Substitutions in a nanobody modelled against a PqqD family protein

The nanobody covers a surface where strands of the target lie beside helices, with hydrophobic side chains between them and charged and polar groups around the rim. The target is a PqqD family protein from a Xanthomonadales bacterium. All structures and outcomes described here are computed predictions, and none comes from a binding assay.

Target sequence: MYQINPKVLKTPVEDGKILLLEPKTGMYYELDETSCHIFQLLSQGETSESIVQKLVENYDVSNHQAEEDYQLFLQQLIEKNIVFEG

Starting nanobody: DVQLVESGGGLVQPGGSLRLSCAASESISSIPELAWYRQGPGEQRELVAVIYLFGMKAYADSVKGRFTISRDNAKNMVYLLMSNLRPEDTAVYYCNREKRGPWGQGTQVTVSS

This is the structural model for those sequences.
């Protein structure tokens, strides 16, 4: 189960975007559209399987493609210390 | 065998705008990290902006709020929209994936009155 790092600072900005600050590195990340939706689902405790299903339901993408892209994105979030397995 | 070709540079006055383009020879839809870098005279190459999967982006502090990175997977293009340009933005700009070589020739941006 994956969770948002509670030390990451979250600031909603214009047009439904979210700005994240990772305090250990000082890096800022901008999330919008799909990345913002994925982040919100993770924040709500959704499982990877549920998130992939919602990507398929809300976007014109095959289940296989959604799963591959989501797994790559999840690894990016872990590498950037935005998400952890816990 | 993946080629990334930069274009769109030029001479512009302070406060001006430019859009840089990066054309890829292959599909970029599943490339997890595409980025713009720049290298000023006598300087090391530095990261300017990154676009990740699903539209997550990161920016250097010096360009935050002025530059916007985007990608068009259908056209295999990455863009850098530069606004409110300053003389300090003068550099050769490069597009690259995951900070991997080889680097292209880049595109020169010169901000001068």
């Amino acid at each position: 189960m994956y969770q948002i790092n509670p030390k990451v600072l979250k600031t909603p900005v214009e047009d439904g975007k979210i700005l994240l600050l990772e305090p250990k590195t000082g890096m800022y990340y901008e999330l919008d559209e799909t990345s913002c939706h994925i982040f919100q689902l993770l924040s709500q405790g959704e499982t990877s399987e549920s998130i992939v299903q919602k990507l398929v339901e809300n976007y014109d993408v095959s289940n296989h493609q959604a799963e591959e892209d989501y797994q790559l994105f999840l690894q990016q979030l872990i590498e950037k210390n935005i998400v952890f397995e816990g | 065998d993946v080629q990334l070709v930069e274009s769109g540079g030029g001479l512009v006055q302070p406060g001006g705008s430019l859009r840089l383009s990066c054309a890829a020879s292959e599909s970029i839809s599943s490339i997890p990290e595409l980025a713009w870098y720049r290298q000023g005279p006598g300087e090391q190459r530095e990261l300017v902006a990154v676009i990740y999967l699903f539209g997550m982006k990161a920016y250097a502090d010096s360009v935050k709020g002025r530059f916007t990175i985007s990608r068009d997977n259908a056209k295999n293009m990455v863009y850098l929209l530069m606004s409110n340009l300053r003389p300090e933005d003068t550099a050769v700009y490069y597009c690259n994936r995951e900070k991997r070589g080889p680097w292209g020739q880049g595109t020169q941006v010169t901000v001068s009155s």

Residues are numbered sequentially along each chain, without an antibody numbering scheme. Target residues are labelled as such, and all others belong to the nanobody. Each variant is compared with the parent sequence, meaning the best design up to that point.

G55D+Y59F alters CDR2, where G55 lies loosely against target E30, D32 and S35, and Y59 grazes target Y28 and E30. The variant comes out ahead in the prediction and becomes the parent sequence. D55 makes only light contact, but the F59 backbone now hydrogen bonds to that of target Y28, and framework K64 rests against the same tyrosine. F54 loses its main-chain pairing with target S35. A better fit along the target strand may explain the gain, though the substitutions are not separated here.

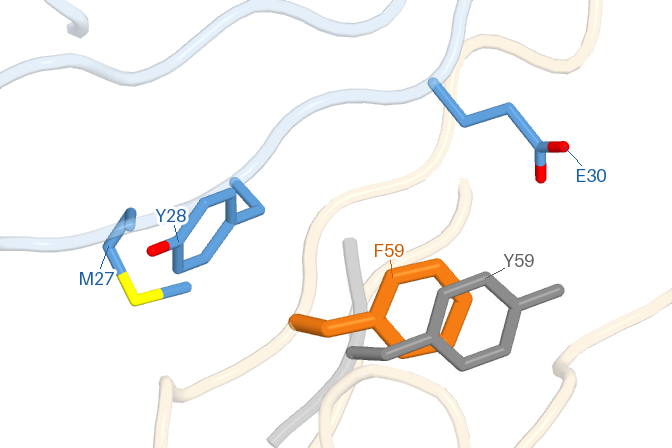
Y59F beside target M27, Y28 and E30, with the old side chain in gray, the new one in orange and target residues in blue. Each close-up shows one of several predicted models, with close polar atoms joined by dashes; the text follows the consensus of the predictions, so the two can differ.

D55Y+F59M replaces the aspartate that brushes target E30 and S35 and the phenylalanine paired with target Y28. The predicted effect is strongly negative. No reliable binding pose emerges, so neither substitution can be singled out, although a tyrosine may be hard to accommodate at a position that began as glycine.

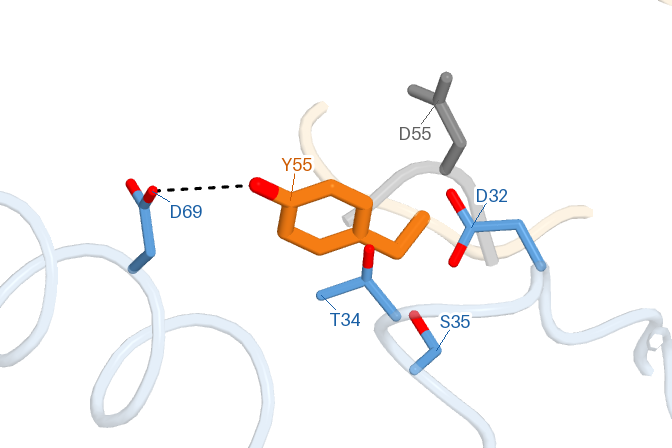
D55Y with target D32, T34, S35 and D69.

F54M changes a CDR2 ring that lies among target T34, S35, I38, D69, Y70 and F73. This variant falls behind in the prediction. Methionine keeps most of these neighbours and the backbone hydrogen bond to target S35, but misses target Y70, while L53 loses target D69. A flexible chain probably fills this space between helices less well than a flat ring.

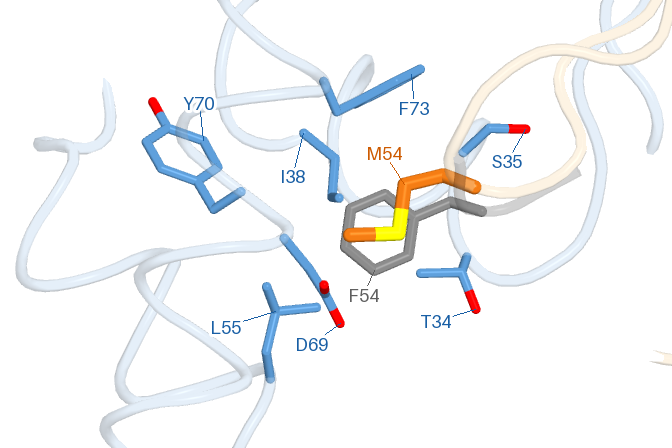
F54M among target T34, S35, I38, L55, D69, Y70 and F73.

D55L puts a branched hydrocarbon in place of the aspartate near target E30 and S35. The prediction places it far behind. Leucine contacts target D32 and T34, and its backbone bonds to target S35, with further contacts appearing in the framework. However, L53 leaves target D69 and F73, and F54 no longer packs against target S35. The leucine seems to find room at its neighbours' expense.

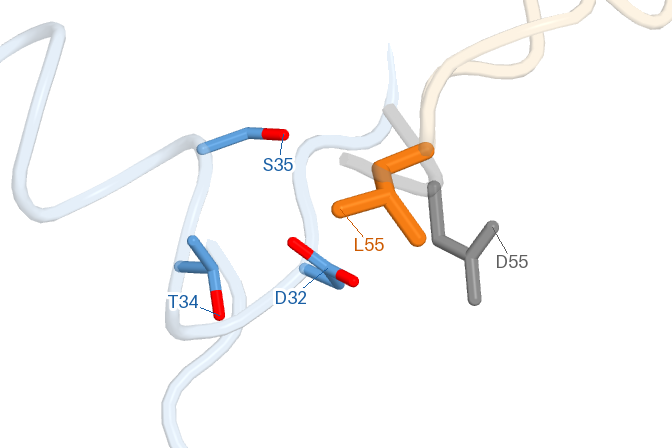
D55L beside target D32, T34 and S35.

D55M tries an unbranched hydrophobic chain at the same lightly touching position. Its predicted effect is also large and negative. Methionine lies against target D32, and L53 and F54 lose the same contacts as with leucine. The shared pattern suggests that larger hydrophobic residues at this polar rim shift the loop away from the helices.

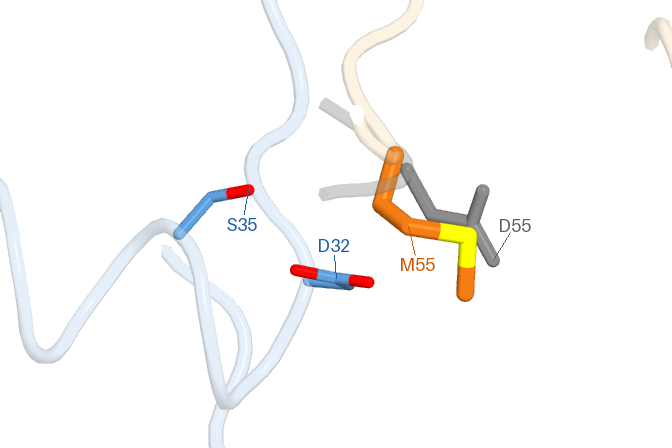
D55M near target D32 and S35.

F54S+F59Y removes the ring lodged between target I38 and F73 and restores the hydroxyl at position 59, beside target Y28. The pair ends up far behind in the prediction. Y59 keeps its backbone bond, but S54 sits elsewhere, against target L72 and F73 and hydrogen bonded to target Q76. L53 loses target D69 and F73, and M56 loses target L77. Removing the large ring plausibly unseats the loop, although the tyrosine may contribute.

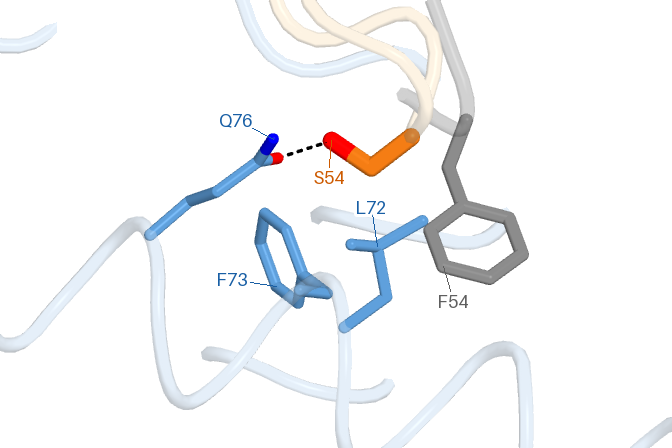
F54S with target L72, F73 and Q76, the old binder overlaid on the new pose.

K57L concerns a CDR2 lysine whose backbone pairs with target E30. The predicted effect is positive, and the variant becomes the parent sequence. Leucine keeps the pairing and adds side-chain contact with that glutamate. Elsewhere, L53 gains packing and a backbone hydrogen bond with target Q76, CDR3 residue E98 forms a salt bridge with target K80, and Y52 leaves target Y29. Despite the acidic surroundings, a positive charge appears unnecessary here, and leucine may seat the strand better.

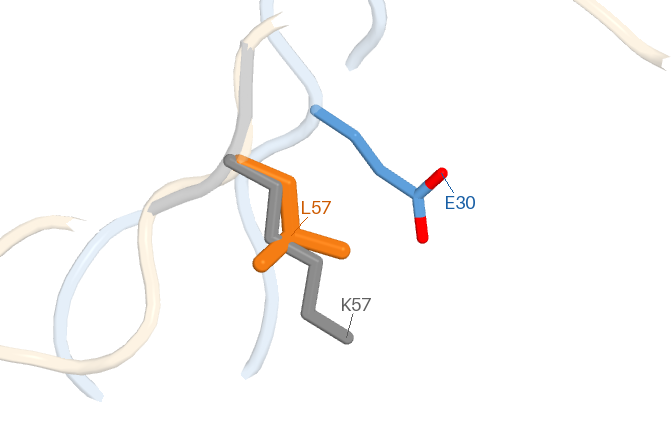
K57L against target E30.

Y52R+F54Y changes both the CDR2 tyrosine that contacts target Q76 and hydrogen bonds to target K80, and the phenylalanine beside target I38 and F73. The result is far behind in the prediction. The model settles on no dependable pose. Arginine could repel target K80, and the added hydroxyl could crowd the site between the helices, but their effects cannot be told apart.

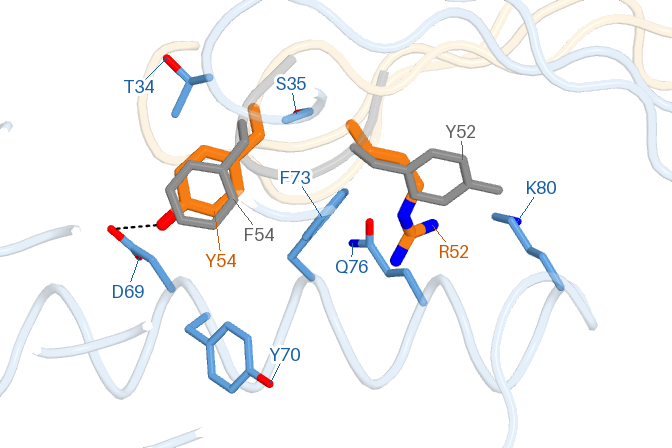
Y52R+F54Y with target T34, S35, D69, Y70, F73, Q76 and K80.

M56Y replaces the CDR2 methionine nestled among target Y29, L31, F73 and L77. The predicted effect is sharply negative. Tyrosine reaches target S35 and hydrogen bonds to target Q76, but loses target L77, and L53 gives up its contacts with target F73 and Q76. The rigid, polar-tipped ring probably fits this hydrophobic pocket less well than the pliable methionine.

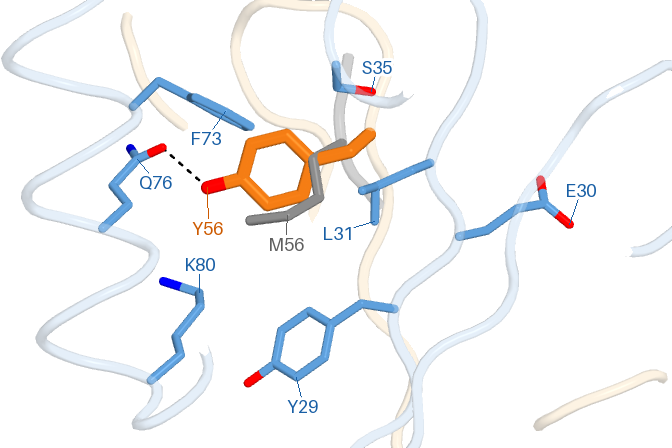
M56Y among target Y29, E30, L31, S35, F73, Q76 and K80.

F59Y, now on its own, adds a hydroxyl to the residue paired with target Y28. It comes out behind in the prediction. The backbone bond persists, while the distant salt bridge between E98 and target K80 disappears. Phenylalanine is favored in this background, but the local contacts do not show why.

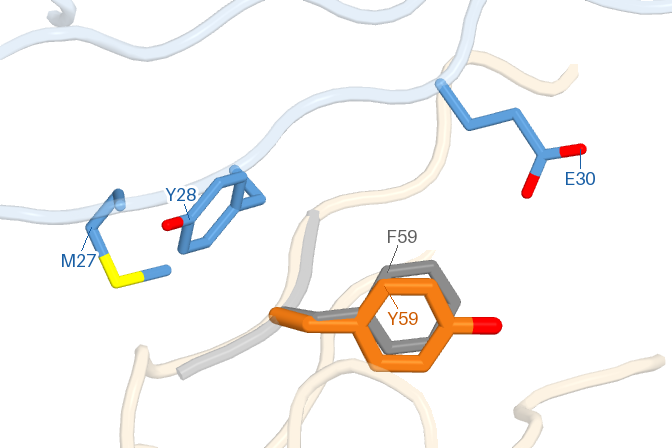
F59Y beside target M27, Y28 and E30.

E33S+F59Y combines that substitution next to target Y28 with a change to the CDR1 glutamate that skims target Q76. The variant is about level in the prediction, and the parent sequence stays. S33 is similarly peripheral and Y59 retains its pairing; Y52 regains target Y29 as L53 lets go of target Q76. Since F59Y alone is unfavorable, the serine may offset its cost, for reasons the contacts leave unclear.

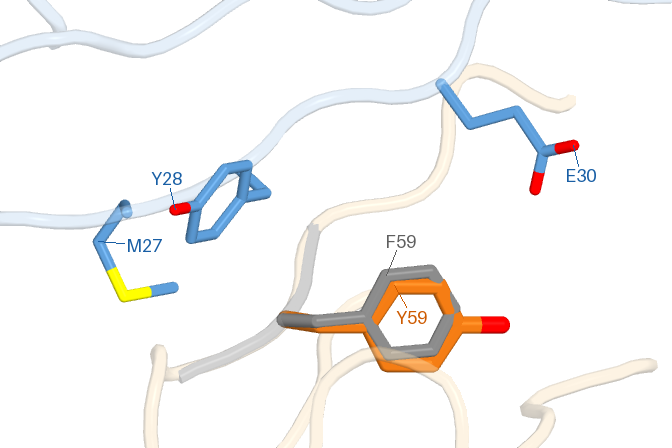
F59Y, from the E33S+F59Y variant, with target M27, Y28 and E30.

P32Y+E33D alters adjacent CDR1 residues, a proline whose backbone bonds to target Q76 and the glutamate that grazes it. The pair moves ahead in the prediction and is carried forward as the parent sequence. Y32 keeps the bond and adds packing against target L72, whereas D33 has no stable target contact. L53 stops packing against target Q76, and K99 comes near the like-charged target K80. Covering the helix leucine is a plausible benefit, but neither substitution is tested alone.

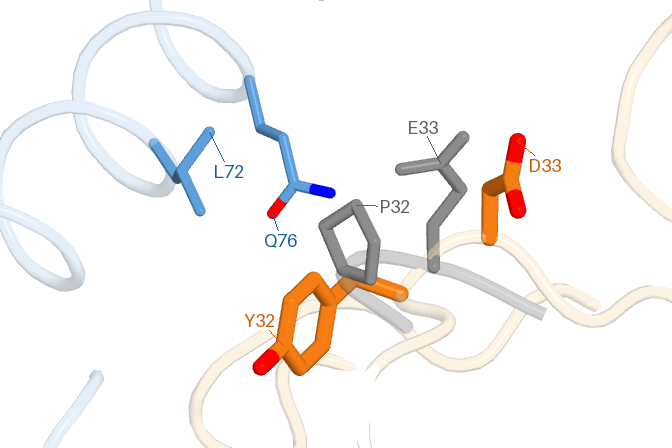
P32Y+E33D near target L72 and Q76.

F59I+E98R replaces the phenylalanine paired with target Y28 and the glutamate bridged to target K80. Its predicted effect is large and negative. I59 preserves the backbone bond, but R98 puts a positive charge beside the target lysine, from which K99 withdraws. Turning attraction into repulsion is a likely cause, with an unknown share from losing the ring at position 59.

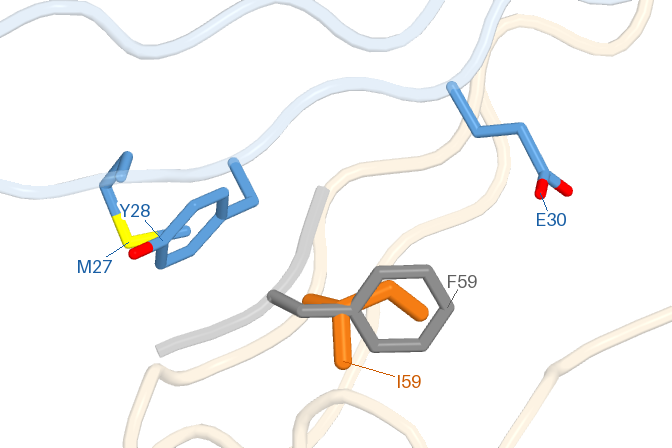
F59I beside target M27, Y28 and E30.

M56K exchanges the methionine among target Y29, L31, F73 and L77 for a charged chain of similar length. It lands far behind in the prediction. No trustworthy pose is obtained, which fits the expected cost of burying a charge among hydrophobic side chains.

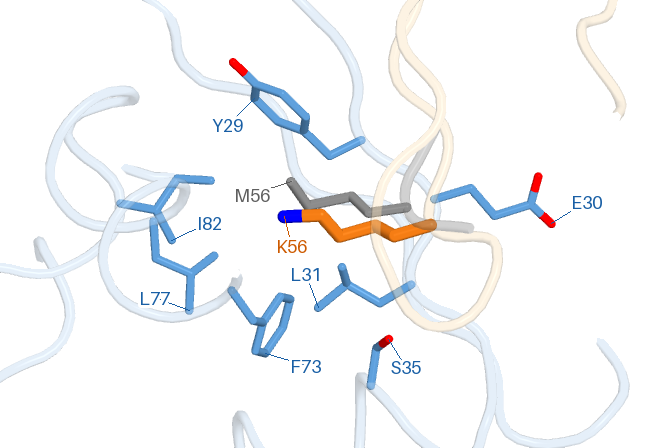
M56K with target Y29, E30, L31, S35, F73, L77 and I82.

F54L+M56W shrinks the residue next to target I38 and enlarges the one next to target L31 and L77. The predicted effect is negative. L54 loses target I38, while W56 keeps the methionine's neighbours and hydrogen bonds to target Q76. D55 gains backbone bonds to target D32 and S35, yet L53 loses target D69, L72 and F73. The loop apparently rearranges without recovering its fit. The setback is smaller than with M56Y, so bulk alone is unlikely to govern position 56.

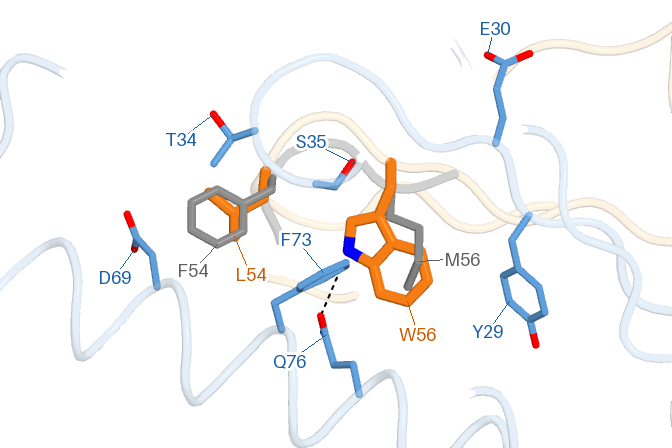
F54L+M56W among target Y29, E30, T34, S35, D69, F73 and Q76.

L53A trims the CDR2 leucine lying across target D69, L72 and F73. The predicted effect is neutral, and the parent sequence is retained. Alanine still touches target F73 and keeps the backbone bond to target Q76, while F54 picks up target Y70. The leucine side chain thus seems dispensable, and its lost contacts in earlier variants probably signal a displaced loop more than they cause the decline.

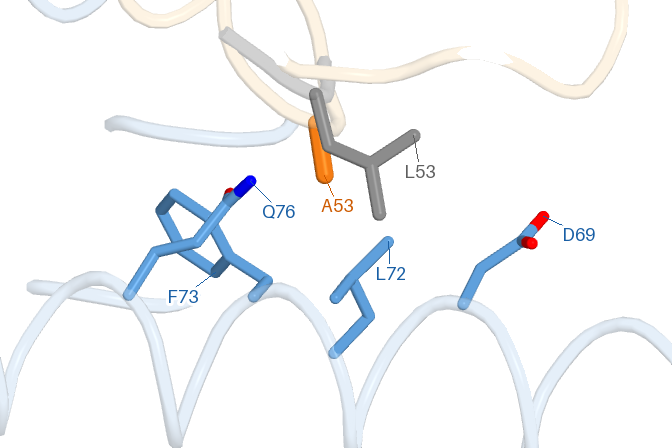
L53A with target D69, L72, F73 and Q76.

The best design overall carries P32Y+E33D+G55D+K57L+Y59F. It comes out far ahead of the starting nanobody in the prediction, with a confidently modelled interface.

Final nanobody: DVQLVESGGGLVQPGGSLRLSCAASESISSIYDLAWYRQGPGEQRELVAVIYLFDMLAFADSVKGRFTISRDNAKNMVYLLMSNLRPEDTAVYYCNREKRGPWGQGTQVTVSS

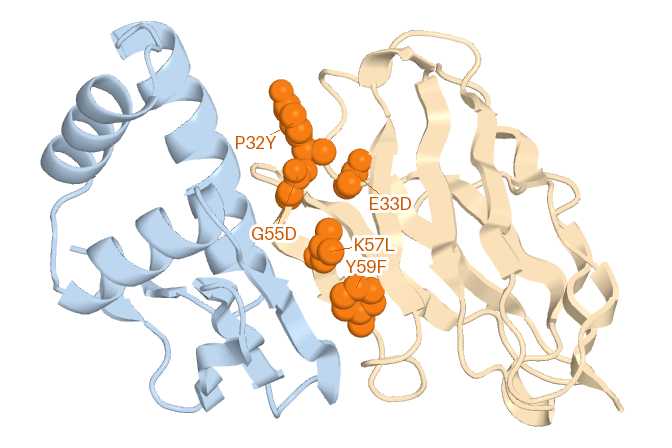
The final complex, with the target in pale blue, the nanobody in pale orange and side chains that differ from the start as orange spheres.

The predictions favor an interface carried by CDR2, with phenylalanine at 54 between the target helices and methionine at 56 in the pocket formed by target Y29, L31, F73 and L77. Positions 57 and 59 pair through their backbones with target E30 and Y28, with leucine and phenylalanine the preferred side chains. Aspartate suits position 55, and 53 tolerates a smaller residue. On less direct evidence, the helical side favors Y32 over target L72, and Y52 and an acidic residue at 98 facing target K80. The predictions argue against larger hydrophobic residues at 55, replacing the ring at 54, tyrosine or lysine at 56 and, more tentatively, arginine near target K80. Added contacts do not appear to compensate for disturbing the fit of the CDR2 loop.